Mutating a minibinder against an HTH bat-type domain-containing protein

The target, an HTH bat-type domain-containing protein from Methanomicrobiales (possibly one domain of it), has this sequence: MRKLTISLTLGRAFVHFITTTAGFYEKIEVLEILKENAAKGYTLGVARIVLSPGCTLEPARFPPHFRILDTFESHGPEHICLVKVSMPQQFMHLLGWMDMEIIWERPLVFTRETVTFSCTGPEPALEKVVQFAKLLGTVTSVAYEQEDYRGYRLLPQLTEKERLVLATALGSGYYEYPRKISATELAEQLGYSKSTAIEYLRKAENKVIATLVKGDG

The starting design, a 64-residue minibinder, has this sequence: SLKLIIYYIDANFIYDVKQKGNYKRLETAIKYLREDAEEQGVEKKDLEKFIKLIKFLAKIYLNS

The site is largely hydrophobic. Target strands supply V85, M87, W104 and F110, and target helices add F17, F91, L94, L95, F132 and L135. Loops contribute F14 and the polar R12 and H65. The binder's first helix lies against the strands, its second runs past R12 and F17, and its third meets the region around F91 and L94. All structures and outcomes here are computed, so any effect on binding is a prediction that no experiment has checked.

1. The first mutant combines Y to V at position 15, Q to Y at position 40 and L to M at position 53. It ranks far lower than the start, and cannot be placed reliably on the target. In the starting binder, Y15 has no lasting contact, L53 rests against target L94 and L95, and Q40 hydrogen-bonds to the target backbone at K134, G137 and V139. Losing that glutamine amide is a plausible cause, but this mutant cannot separate the three changes.

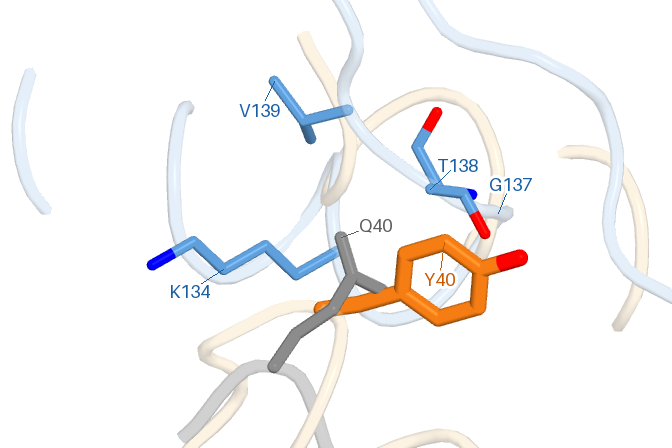
Q to Y at binder position 40, overlaid on the earlier pose near target K134, G137, T138 and V139, with the old side chain gray, the new one orange and target residues blue. Only one of the repeated predictions is pictured each time, with dashes for its possible hydrogen bonds; the discussion ignores those that don't recur across predictions.

2. With K to A at position 3, E to D at position 43 and F to L at position 56, the mutant ranks higher and becomes the best design so far. Position 3 gives up a salt bridge with target E36 and a contact with M92, and the small alanine sits against M87. Position 56 moves from target L94 to Q90, while position 43 still only grazes Q131. Binder Y7 and D16 gain hydrogen bonds to the target's S86 backbone and T20, respectively. Shorter side chains may let the helices settle closer, though no single mutation can take the credit.

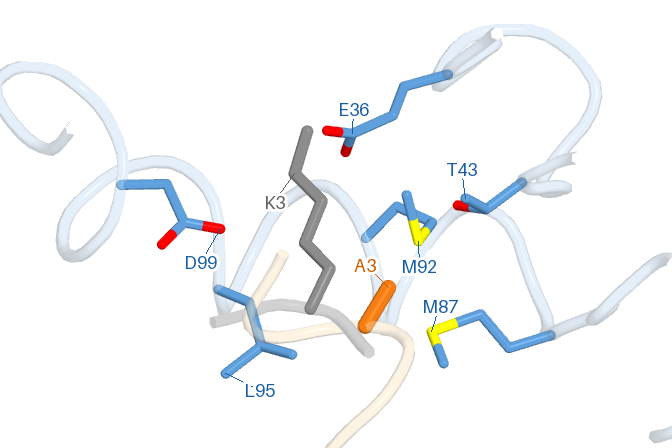
K to A at binder position 3, with target E36, M87, M92 and L95.

3. Changing Y to H at position 7 leaves the ranking about level, so tyrosine stays. Both rings touch target H65, V85, S86 and M87 and hydrogen-bond to the S86 backbone. Histidine adds a bond to the H65 backbone, while binder Y61 loses its bond to H65. In this pose, the smaller ring seems able to do much the same job.

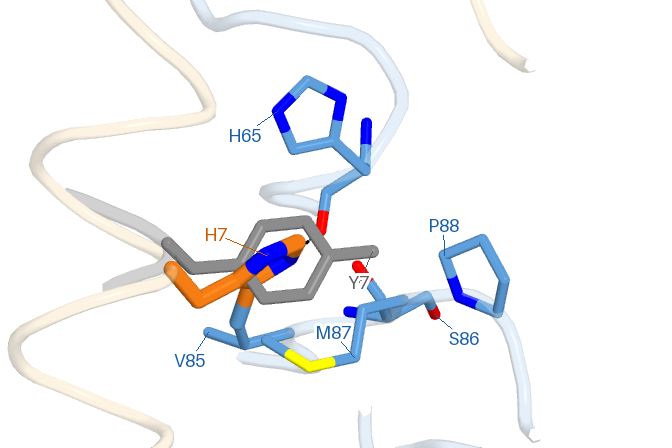
Y to H at binder position 7, with target H65, V85, S86, M87 and P88.

4. The next mutant carries D to R at position 10, L to I at position 26 and D to Y at position 36. It ranks far lower, with no dependable bound structure. Binder D10 and L26 have little contact to lose, whereas D36 forms a salt bridge with target R12 that tyrosine cannot replace. The reversed charge at position 10 could also matter.

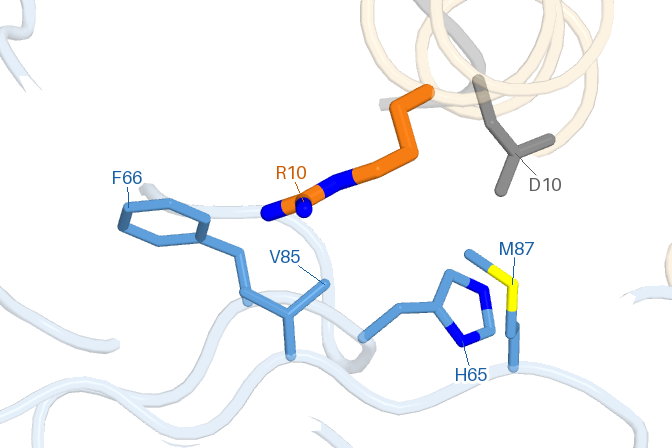
D to R at binder position 10, overlaid on the earlier pose near target H65, F66, V85 and M87.

5. V to Y at position 17 makes little difference to the ranking and is not kept. The valine touches target F17, but the tyrosine finds no consistent partner. This contact appears dispensable, and a larger ring does not automatically add interface.

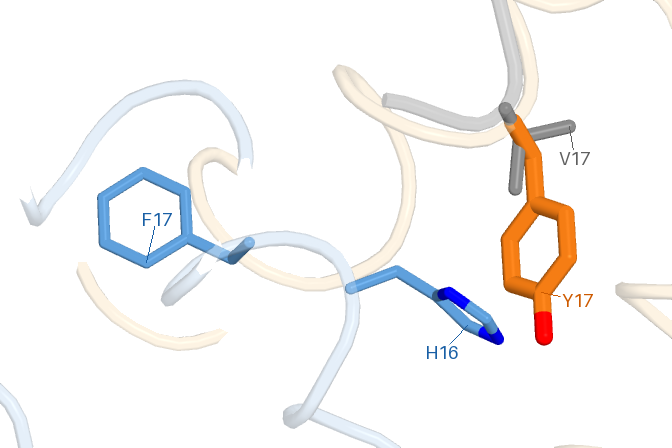
V to Y at binder position 17, with target H16 and F17.

6. After Y to D at position 8, the mutant ranks about the same, and the best design so far is unchanged. The tyrosine lies against target Y25, I28 and F110 and hydrogen-bonds to the T111 backbone. Aspartate exchanges all of this for a hydrogen bond to target H65. New contacts elsewhere, including binder I6 with target M98 and binder Y7 with target F91, may offset the loss.

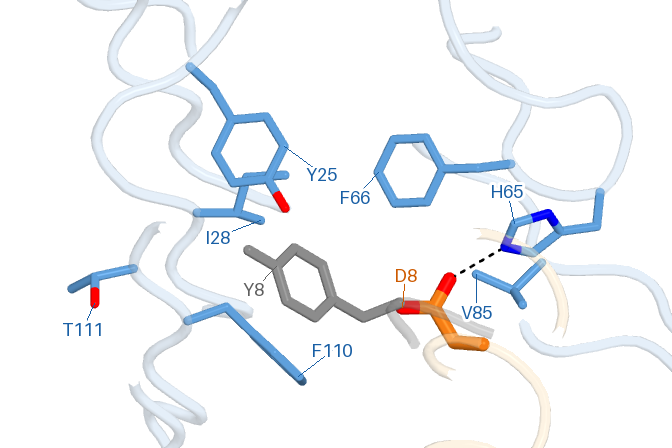
Y to D at binder position 8, with target Y25, I28, H65, F110 and T111.

7. Together, L to V at position 2, L to M at position 33 and D to S at position 36 rank lower. Binder L2 reaches target M98, W104 and F132, while the shorter valine reaches only W104. Methionine merely brushes target L135, where leucine sat firmly, and serine loses the salt bridge to target R12. All three positions lose contact, so any of them could contribute.

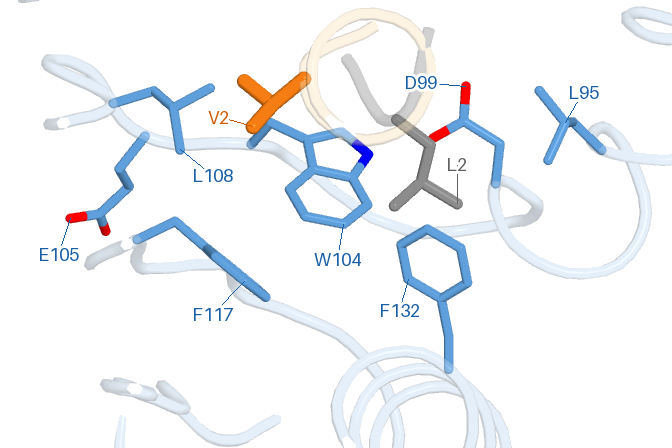
L to V at binder position 2, with target L95, W104, L108 and F132.

8. The ranking hardly moves with L to W at position 53, and leucine is retained. The leucine touches target F91 and L94, and tryptophan keeps L94 while trading F91 for M98. Binder D16 also loses its hydrogen bond to target T20. There seems to be room for a large hydrophobic group here, but no net benefit from it.

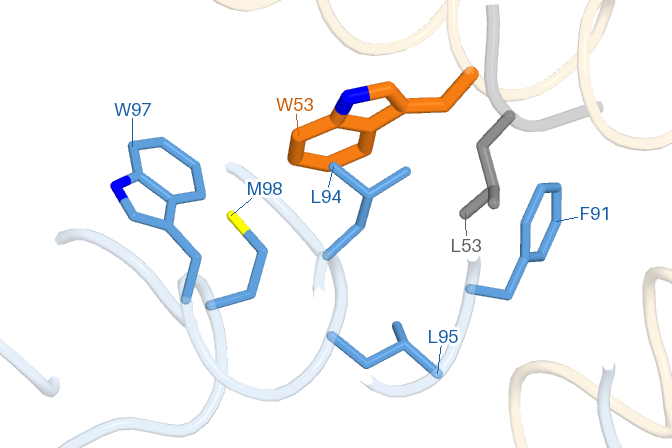
L to W at binder position 53, with target F91, L94, L95 and M98.

9. A mutant with F to L at position 13, K to H at position 20 and Y to H at position 61 ranks about level and is set aside. Leucine keeps the phenylalanine's contacts with target F14 and F17, suggesting that a nonpolar side chain can serve here without a ring. Position 20 shifts from target T20 to T21, and position 61 loses its hydrogen bond to target H65. Small gains and losses may cancel.

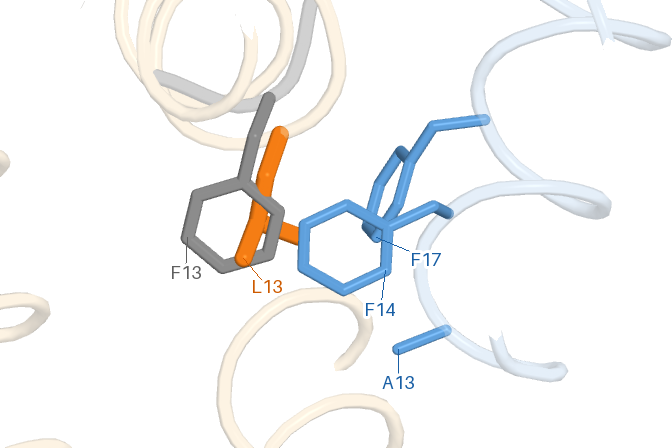
F to L at binder position 13, with target A13, F14 and F17.

10. L to V at position 33 ranks far higher, giving a new best design so far. The leucine leans on target L135, whereas valine meets F14. Along the first helix, binder I6, Y7 and I9 gain contacts with target M98, F91 and F110, respectively, although binder L4 loses some. A compact, branched side chain may allow the whole bundle to seat better. That would also fit the loose contact of the longer methionine in mutant 7.

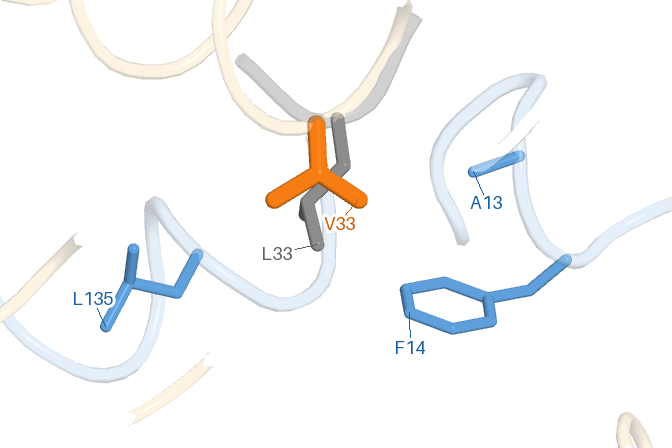
L to V at binder position 33, with target A13, F14 and L135.

11. On its own, Q to Y at position 40 ranks far lower and leaves the binder's placement uncertain. In the best design so far, the glutamine hydrogen-bonds to the target backbone at K134 and G137. Its flexible amide suits exposed backbone groups, and a rigid, bulky ring probably cannot make the same bonds. This mutation could be enough to explain mutant 1.

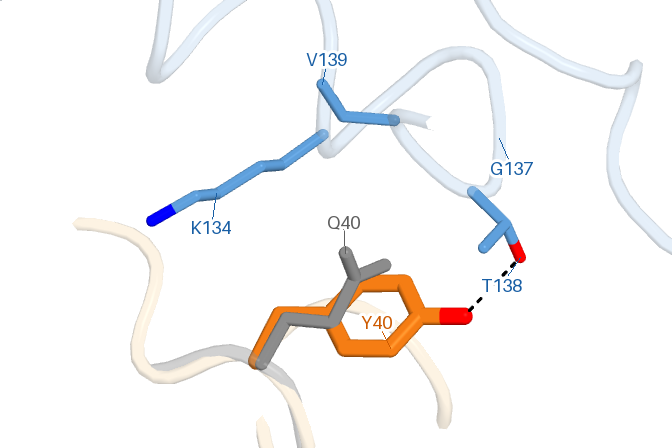
Q to Y at binder position 40, with target K134, G137, T138 and V139.

12. Y to H at position 7 returns, now alongside valine at position 33, and ranks far lower. The tyrosine by this stage also reaches target P88 and F91. Histidine misses both, though it hydrogen-bonds to the target backbone at S86 and M87, and binder N12 loses its bond to target H65. In mutant 3, tyrosine had no P88 or F91 contact to lose, which may explain why the same mutation was tolerated there.

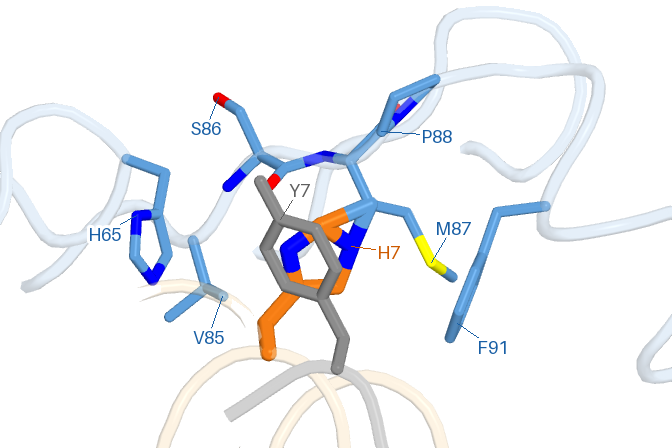
Y to H at binder position 7, with target H65, S86, M87, P88 and F91.

13. Swapping I to L at position 6 ranks far lower. Isoleucine touches target M98, while leucine turns to F91, F132 and L136. Meanwhile, binder I9 loses target F110 and binder L56 loses target F91. The leucine's own contacts do not explain the drop; its different branching may disturb the fit of the residues around it.

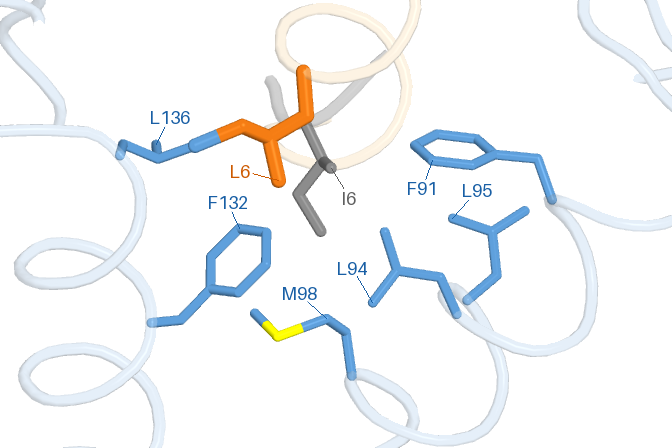
I to L at binder position 6, with target F91, M98, F132 and L136.

14. With K to L at position 49, the mutant ranks higher and takes over as the best design so far. The lysine lies against target W97, whereas leucine sits against L94 and F132. An uncharged, nonpolar side chain probably suits that hydrophobic pair better. The backbones of binder L2 and D43 also gain hydrogen bonds to target D99 and Q131, respectively.

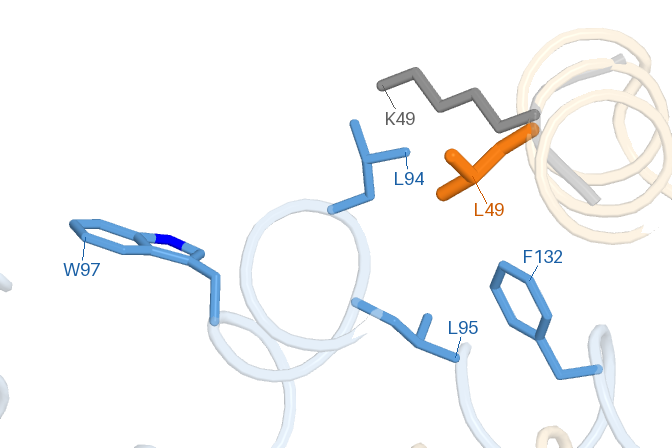
K to L at binder position 49, with target L94, L95, W97 and F132.

15. A to G at position 29 ranks far lower. The alanine's methyl group rests on target A13, which glycine scarcely reaches, and binder D16 loses a hydrogen bond to target T21. Glycine also tends to destabilize helices, so the cost may come from both a lost contact and a looser second helix.

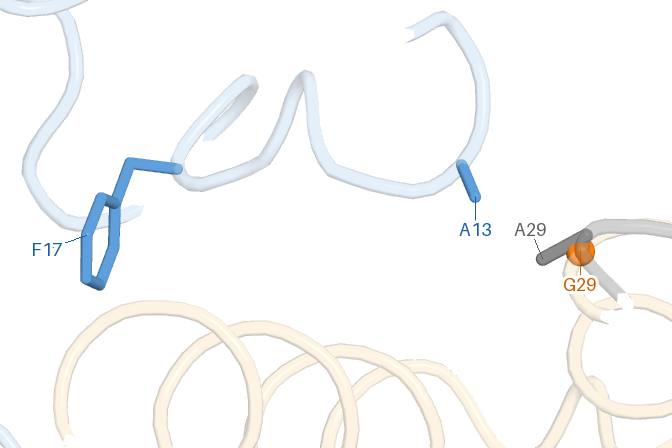
A to G at binder position 29, with target A13 and F17.

16. Combining I to V at position 9, Q to Y at position 40 and I to Y at position 60 ranks far lower, and no trustworthy complex emerges. Binder I9 sits among target L10, F14, F110 and L136, where valine could leave a gap, and binder I60 touches target P88. Since tyrosine at position 40 was very costly alone, this mutant says little about the other two mutations.

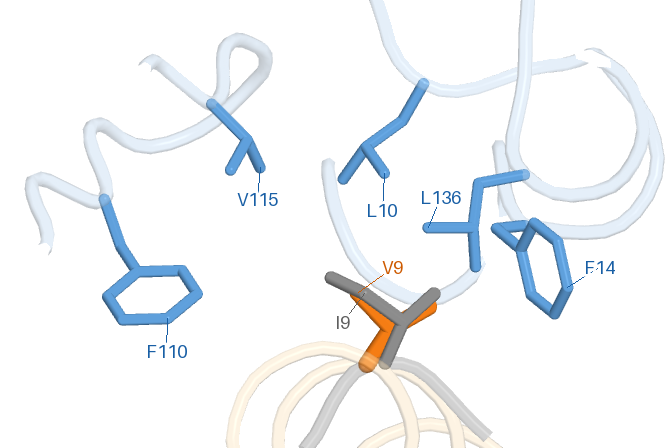
I to V at binder position 9, with target L10, F14, F110 and L136.

The best design overall is mutant 14, which ranks far higher than the start and has a confidently predicted interface. It carries A3, D43 and L56 from mutant 2, V33 from mutant 10, and L49. Its sequence is: SLALIIYYIDANFIYDVKQKGNYKRLETAIKYVREDAEEQGVDKKDLELFIKLIKLLAKIYLNS

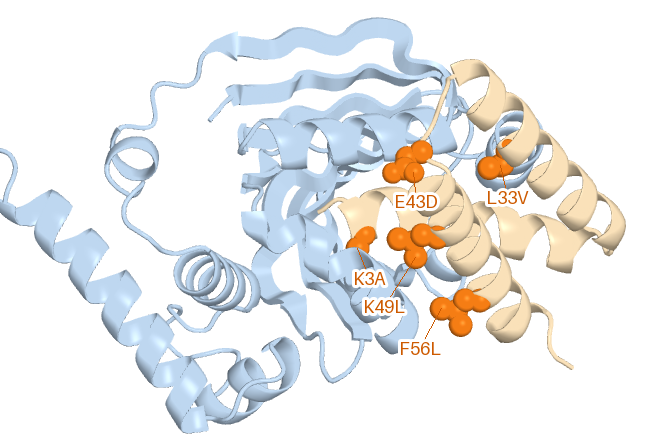
The whole final complex, with the target pale blue, the binder pale orange and side chains that differ from the start as orange spheres.

Against this target, the predictions favor a closely fitted hydrophobic first helix. Binder L2, I5, I6 and I9 cover the surface formed by target W104, F110, F132 and F14, with isoleucine preferred to leucine at position 6. Position 7 favors a tyrosine that reaches target P88 and F91 while hydrogen-bonding to the S86 backbone. The second helix does best with small nonpolar side chains, alanine at 29 and valine at 33, against target A13 and F14. On the third, leucine at 49 joins F50, L53 and L57 over target F91, L94 and F132.

At the polar rim, the predictions favor glutamine at binder position 40 for the target backbone near K134. An acid at position 36, facing target R12, also looks worth keeping, though it was only changed alongside other mutations. Binder positions 8, 17 and 53 appear more forgiving, but extra bulk at 17 or 53 brings no predicted gain. The changes to avoid are tyrosine at 40, glycine at 29, leucine at 6 and, once valine occupies 33, histidine at 7.